# Refining a nanobody against a Paenibacillus deaminase-domain protein

The target is a CMP/dCMP-type deaminase domain-containing protein from Paenibacillus.

Target sequence: MSRHKKFIAFCLKKARKNRIDNYRLAATIIKGGRVIAVGVNSNKAGCLIDPLYENKGVHAELDALCKLSEKQIKGSIMYVAGWSKANNMITSKPCPKCQEYMKKFDLKAVYYSMPNGEYEELTI

Starting nanobody, numbered sequentially: QVQLVESGGGLVQAGDSLRLSCAASGRNFFLFAMGWFRQALGKEREFVAVIEQNGKTTYYTDSVKGRFTISRDNAKNTVYLQMNSLKPEDTAVYYCARQRSPLDPRLREPSSYGYWGQGTQVTVSS

Here is the predicted structure of the unmutated complex.
């Protein structure tokens, strides 16, 4: 099993435990072969206090990033994975806004889950 | 809780330079765009400059382009406004502001900012 598939499986497990009544997404950030942050989507602001977000919730990607310093993010790898409300694996590609936002950081790579536990690399 | 404290304002002559600083307390400074706004007596608060998270993308209101430079030091949680060739029209209270939502693209709008400093007075005499 590839290293990426192993981390996608870990991320899927974290997403499964999310108790949100919606899609259940997780983002995990890896550096030096170790998980250094886990974020999940939420209907609340999480670590970002923002009235505009209360209507949209917080994305798993942002929730993961906000737990780290800029130095910790540099050169790290993000994995995004999730489940539909019906408990099916989904394509968990970050939305266009999250893609543009992530370009502002020095991530080494971003991978996202596909149905059946496969993954793809996000070109950013 | 985020606190922003401006410094560096003062009374100067037309043509002079000033450098404003804004020290941010709290976490996650590097995740947000930072802006400078100003409010002249009897006027609405207006956009001056904004700098995005990576410190490389900046926008300025037309009246300050080429004279003002915004910069940031994420290691020091600080944003700066270098103001050169000052004019009497630049007289205002200058406010540092932090973006409310890191995904909001409306960086020139005061309503997109959730935290504000107390302001620092800049007075430019002719």
């Amino acid at each position: 099993m590839s290293r990426h598939k192993k981390f996608i499986a870990f991320c899927l497990k974290k997403a499964r435990k999310n108790r949100i009544d919606n899609y259940r997404l997780a983002a995990t950030i890896i550096k030096g072969g170790r998980v250094i942050a886990v974020g999940v989507n939420s209907n609340k602001a999480g670590c970002l206090i923002d009235p505009l977000y209360e209507n949209k919730g917080v994305h798993a990607e942002l929730d993961a990033l906000c737990k780290l310093s800029e130095k910790q993010i540099k050169g790290s790898i993000m994995y995004v994975a999730g489940w539909s409300k019906a408990n099916n694996m989904i394509t968990s590609k970050p939305c266009p806004k999250c893609q543009e936002y992530m370009k502002k950081f020095d991530l080494k790579a971003v991978y996202y889950s596909m149905p059946n536990g496969e993954y793809e690399e996000l070109t950013i | 809780q985020v606190q922003l404290v401006e410094s560096g304002g003062g009374l100067v002559q037309a043509g002079d330079s000033l450098r404003l600083s804004c020290a941010a307390s709290g976490r996650n400074f590097f995740l947000f765009a930072m802006g400078w706004f100003r409010q002249a007596l009897g006027k609405e608060r207006e956009f001056v400059a904004v700098i995005e998270q990576n410190g490389k993308t900046t926008y300025y209101t037309d009246s300050v382009k080429g004279r003002f430079t915004i910069s940031r030091d994420n290691a020091k949680n600080t944003v700066y406004l270098q103001m050169n060739s000052l004019k009497p029209e630049d007289t205002a209270v200058y406010y540092c502001a932090r973006q409310r939502s890191p995904l909001d693209p409306r960086l020139r709008e005061p309503s997109s900012y959730g935290y504000w400093g107390q302001g620092t007075q800049v007075t430019v005499s002719s």

All structures and binding effects described here are computed, not measured.

## CDR1 and CDR3 around target Leu48

The first mutant is Leu31Met/Pro102Val, and its predicted outcome is a gain of affinity over the starting design. In CDR1, Met31 keeps leucine's contact with target Cys66 and its backbone hydrogen bond to target Tyr101, while trading target Phe105 for Leu48 and Leu65. In CDR3, Val102 still touches target Leu48 and Tyr101, and adds Leu62 and a backbone hydrogen bond with Leu48. Valine has the amide hydrogen that proline lacks, which may explain that bond, although either replacement could supply the gain. This mutant becomes the baseline, the design on which further replacements are made.

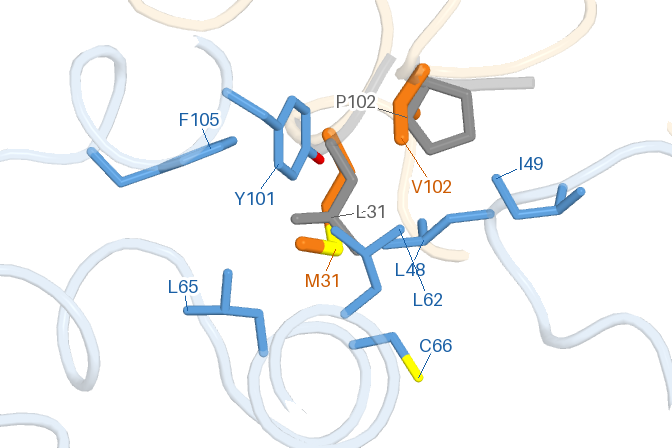
Leu31Met/Pro102Val, with old side chains gray, new ones orange, and target residues including Leu48, Leu62 and Tyr101 blue. In every panel, a dashed line is a polar contact in that particular model; some don't hold up in repeat predictions, and the text doesn't count them.

Prediction places Phe30Met/Phe32Leu/Arg100Trp far below the baseline. Binder Phe30 normally rests against target Ser69, Glu70, Ile73 and Phe105, binder Phe32 against target Leu48, and binder Arg100 against target Asp50 and Tyr53. The mutant cannot be placed reliably, so its contacts are unknown. Losing two aromatic rings in CDR1 and a positive charge beside an aspartate could both be costly.

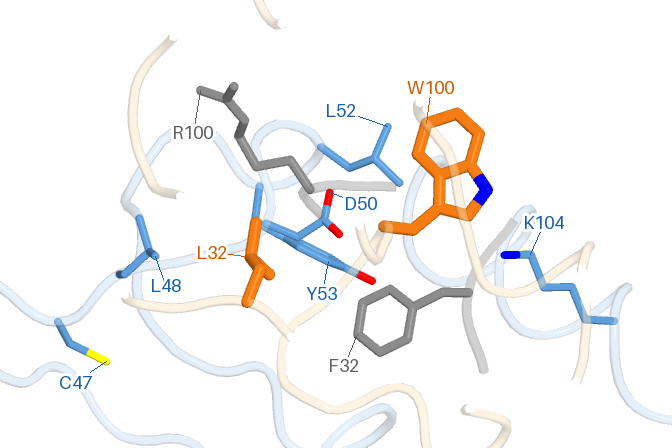
Arg100Trp and Phe32Leu near target Leu48, Asp50 and Tyr53.

## Charged contacts and their nonpolar neighbours

Introduce Gln53Pro/Lys56Arg/Ser101Asp and you get an improvement in predicted binding. Binder Pro53 retains glutamine's contact with target Lys104 and adds Phe105. Binder Lys56 had no steady partner, whereas Arg56 forms a salt bridge with target Asp106. Binder Asp101 exchanges serine's hydrogen bond to target Glu54 for a salt bridge with the target's own Lys56. Nearby, binder Arg100 gains a backbone hydrogen bond with target Asp50. Better charge pairing plausibly contributes, and all three replacements enter the baseline.

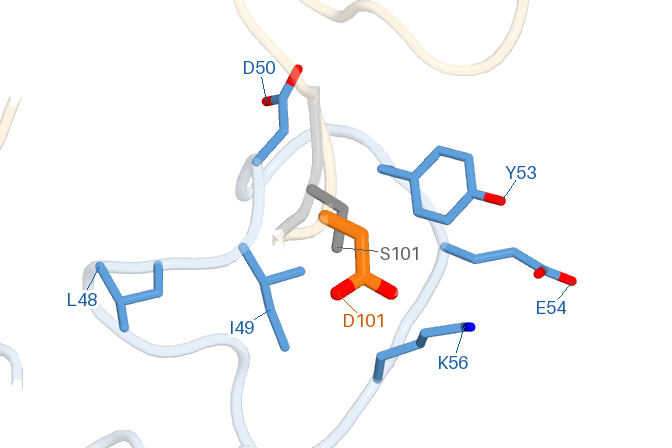
Ser101Asp with target Asp50, Glu54 and Lys56.

For this binder, Phe30Asn/Met31Phe/Asp101Tyr is expected to hinder binding severely. No dependable complex emerges, but the old contacts suggest reasons. Asparagine is a small, polar substitute for the ring against target Ile73 and Phe105. Phenylalanine may not fit where flexible methionine lies among target Leu48, Leu65 and Cys66, and tyrosine cannot keep the salt bridge to target Lys56.

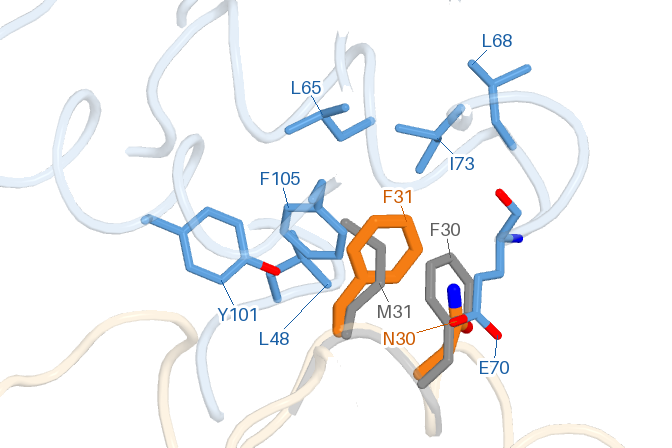
Met31Phe and Phe30Asn laid onto the earlier pose, beside target Leu65, Ile73 and Phe105.

Versus the baseline, Arg100Ile/Val102Trp is predicted to be much the weaker binder. Its position on the target is uncertain. Isoleucine gives up arginine's salt bridge with target Asp50, while tryptophan may be too large for valine's place among target Leu48, Leu62 and Tyr101.

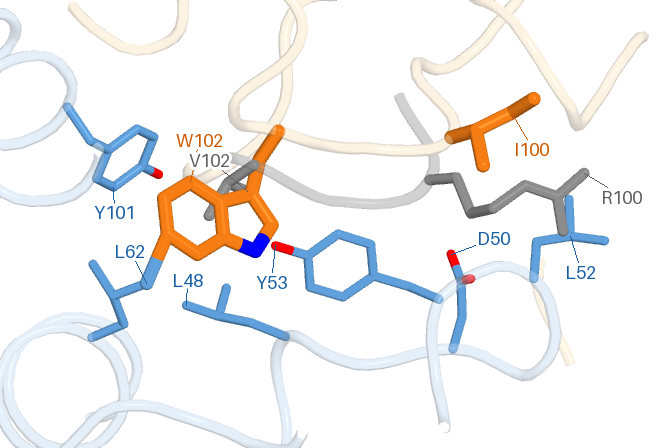
Arg100Ile/Val102Trp among target Leu48, Asp50, Leu62 and Tyr101.

When Leu103Pro/Arg106Glu is modelled, the complex is strongly destabilized. Binder Leu103 sits against target Leu62, Lys97, Cys98 and Tyr101, but the mutant docks differently, with Pro103 on target Val35 and Ile36. Binder position 106 has no steady contact in either design. Proline's short reach and constrained backbone may spoil the original fit, though the charge reversal could also matter.

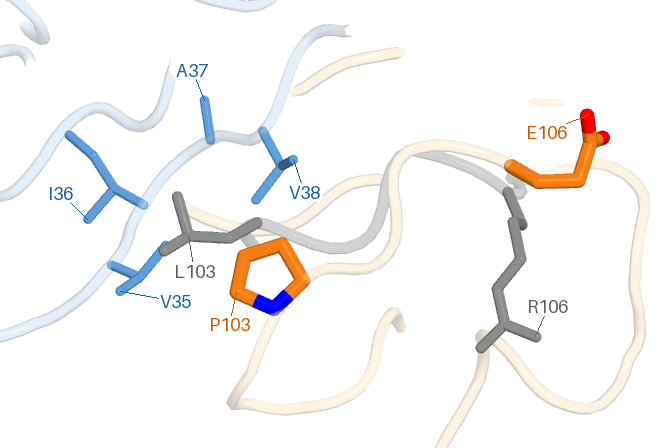
Leu103Pro/Arg106Glu, with the old binder laid onto the new pose near target Val35 and Ile36.

## CDR2 and CDR1 near target Phe105 and Cys66

Next comes Phe30Lys/Asn54Tyr/Arg56His, whose predicted outcome is a large loss of affinity. With no trustworthy placement, we can only reason from the baseline. Lysine brings a charge toward nonpolar target Ile73 and Phe105, and tyrosine adds bulk where asparagine touches target Lys104. Histidine, shorter than arginine and mostly neutral, is unlikely to preserve the salt bridge with target Asp106.

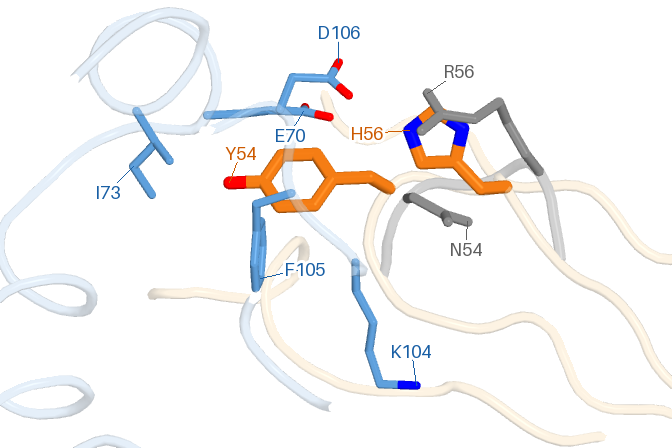
Arg56His and Asn54Tyr laid onto the earlier pose, near target Lys104, Phe105 and Asp106.

Computation places Asn54Ile/Arg106Asn above the baseline. Binder position 54 moves from target Lys104 to Glu70 and Phe105, where isoleucine offers the aromatic ring a nonpolar partner. Binder Pro53 lets go of that ring, and binder Asn28 gains packing against target Cys66. Binder position 106 still has no steady partner, so the contacts point to Ile54 without isolating its effect. Both replacements are carried forward.

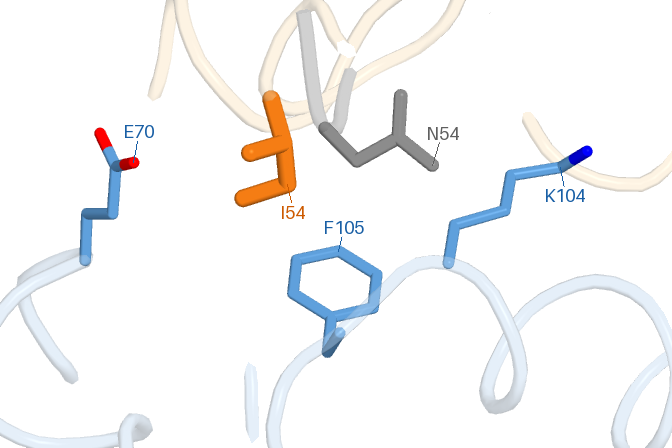
Asn54Ile with target Glu70, Lys104 and Phe105.

Introduce Asn28Leu/Ile54Asn and you get a steep decline in predicted binding. Binder Asn28 touches target Leu48 and Cys66 and hydrogen-bonds to the latter's backbone, which a leucine side chain cannot do. The mutant has no reliable docking geometry. Because earlier baselines tolerate Asn54, suspicion falls mainly on Leu28, although giving up isoleucine probably costs something too.

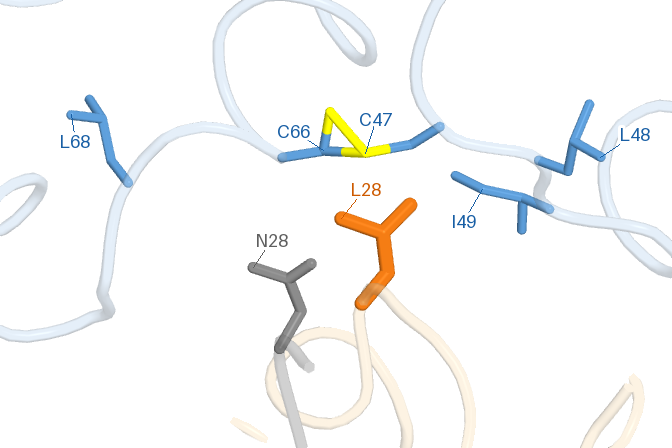
Asn28Leu beside target Cys47, Leu48 and Cys66.

## The CDR3 tip at target Leu62 and Tyr101

For this binder, Arg56His/Leu103Asp/Tyr115Leu greatly hinders modelled binding. No convincing arrangement is found, and each replacement threatens a contact. Binder Arg56 bonds to target Asp106 and the Lys104 backbone, while binder Tyr115 hydrogen-bonds to target Asp50. Aspartate at binder position 103 would put a charge against target Leu62, Cys98 and Tyr101, where shedding its water is probably expensive.

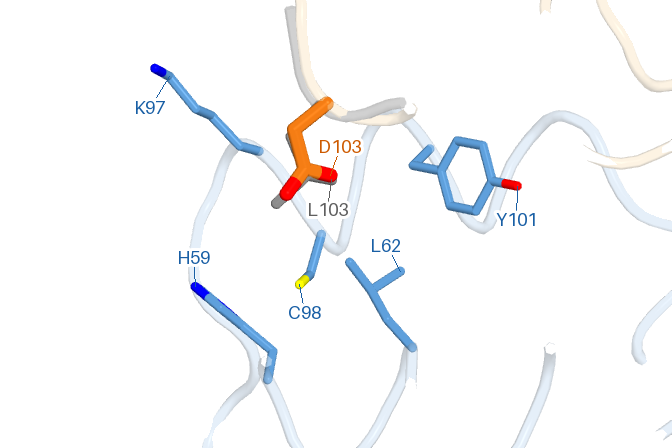
Leu103Asp laid onto the earlier pose, among target His59, Leu62, Lys97, Cys98 and Tyr101.

Versus the baseline, Arg56Tyr/Leu103Phe is expected to be the weaker binder. Tyr56 touches and hydrogen-bonds to target Asp106, but lacks arginine's salt bridge and its bond to the target Lys104 backbone. Phe103 meets the same target residues as leucine, while neighbouring Val102 loses target Leu62. Lost charge pairing, crowding by the larger ring, or both could be responsible.

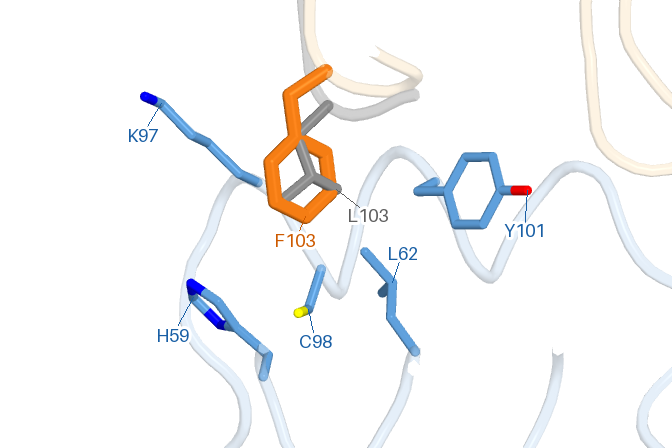
Leu103Phe with target His59, Leu62, Lys97, Cys98 and Tyr101.

## Along the target loop from Cys47 to Lys56

When Asn28Tyr/Phe32Val/Gly114Lys is modelled, the complex is greatly destabilized. Its geometry is unresolved. Tyrosine is probably too long to reproduce asparagine's bond to the target Cys66 backbone, and valine may fall short of target Leu48. Binder Gly114 only grazes target Asp50, so its contacts say little about lysine's effect.

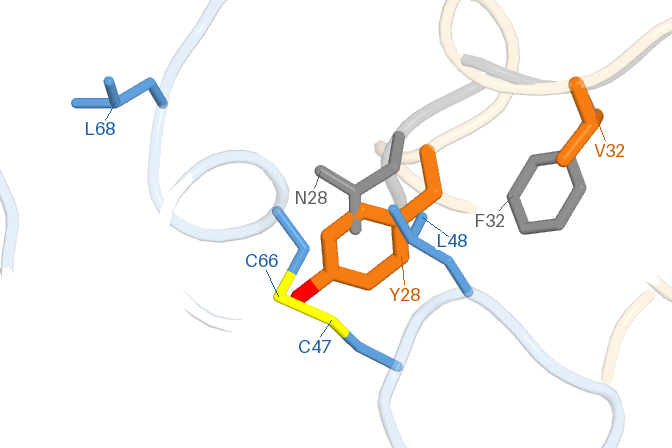
Asn28Tyr and Phe32Val laid onto the earlier pose, near target Leu48 and Cys66.

For Val102Ile/Leu103Pro, the predicted outcome is a large loss of affinity. The baseline uses this pair to hold the target Leu48 backbone and cover target Leu62 and Tyr101, whereas the mutant finds no clear seat. Isoleucine adds just one carbon, and both mutants containing Pro103 fare badly, so proline is the likelier cause, though it is never tested alone.

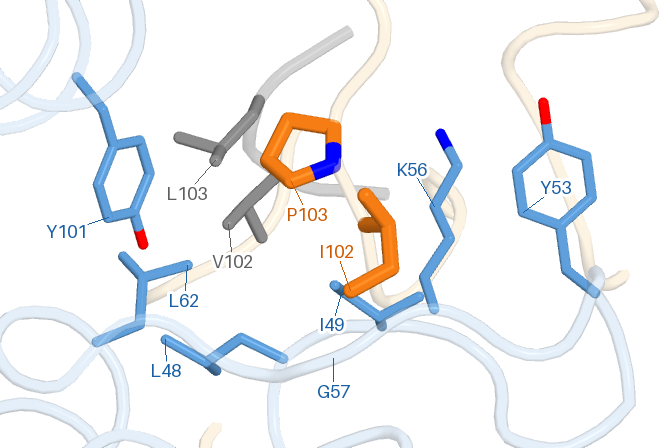
Val102Ile/Leu103Pro laid onto the earlier pose, beside target Leu48, Leu62 and Tyr101.

Modelling places Asn28His/Val102Pro below the baseline. His28 keeps asparagine's contacts and adds a hydrogen bond to the target Cys47 backbone. Pro102, however, loses both packing and backbone bonding with target Leu48. Binder Arg100 also releases target Asp50, which gains a salt bridge with binder Arg98. The new bonds apparently fail to make up for the lost backbone pairing.

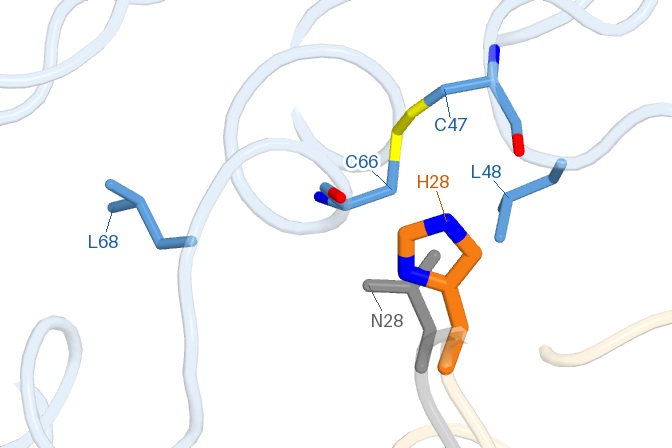
Asn28His with target Cys47, Leu48, Cys66 and Leu68.

Introduce Arg27Asp/Asp101Ile and you get a sharp decline in computed binding. Ile101 touches target Asp50 but forfeits the salt bridge to target Lys56. The hydrogen bonds from binder Val102 to target Leu48 and from binder Tyr115 to target Asp50 also disappear, suggesting that Asp101 helps position CDR3. Binder position 27 has no steady partner before or after, so contacts cannot explain any part it plays.

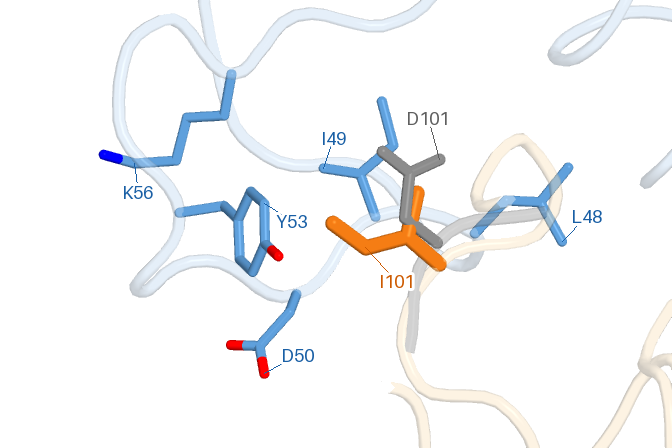
Asp101Ile near target Leu48, Asp50 and Lys56.

## The whole interface

The best design carries Leu31Met/Gln53Pro/Asn54Ile/Lys56Arg/Ser101Asp/Pro102Val/Arg106Asn and is predicted to bind far better than the starting nanobody.

Final sequence: QVQLVESGGGLVQAGDSLRLSCAASGRNFFMFAMGWFRQALGKEREFVAVIEPIGRTTYYTDSVKGRFTISRDNAKNTVYLQMNSLKPEDTAVYYCARQRDVLDPNLREPSSYGYWGQGTQVTVSS

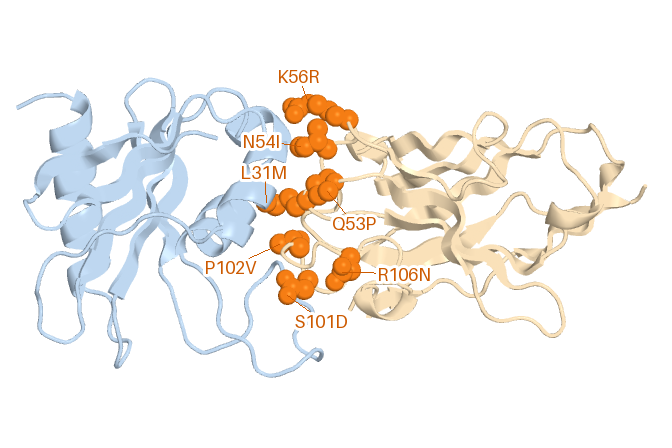
The final complex, with the target pale blue, the binder pale orange, and side chains that differ from the start as orange spheres.

The predictions favor nonpolar side chains of suitable size across the target's hydrophobic surface. Binder Met31, Phe32 and Val102 gather around target Leu48, binder Leu103 covers target Leu62 and Tyr101, and binder Phe30 and Ile54 meet target Phe105.

Around these, they favor complementary charges: binder Arg56 with target Asp106, binder Asp101 with target Lys56, and the unvaried binder Glu52 with target Lys104. The preferred design also keeps hydrogen-bonding side chains at binder positions 28 and 115, and pairs the backbone of binder Arg100 and Val102 with target Asp50 and Leu48.

Because every mutant combines replacements, advice on single positions remains an inference. With that limit, the predictions argue against proline at binder positions 102 and 103, large rings at 31 and 102, polar or charged residues at 30 and 103, and removing the charges at 56, 100 and 101.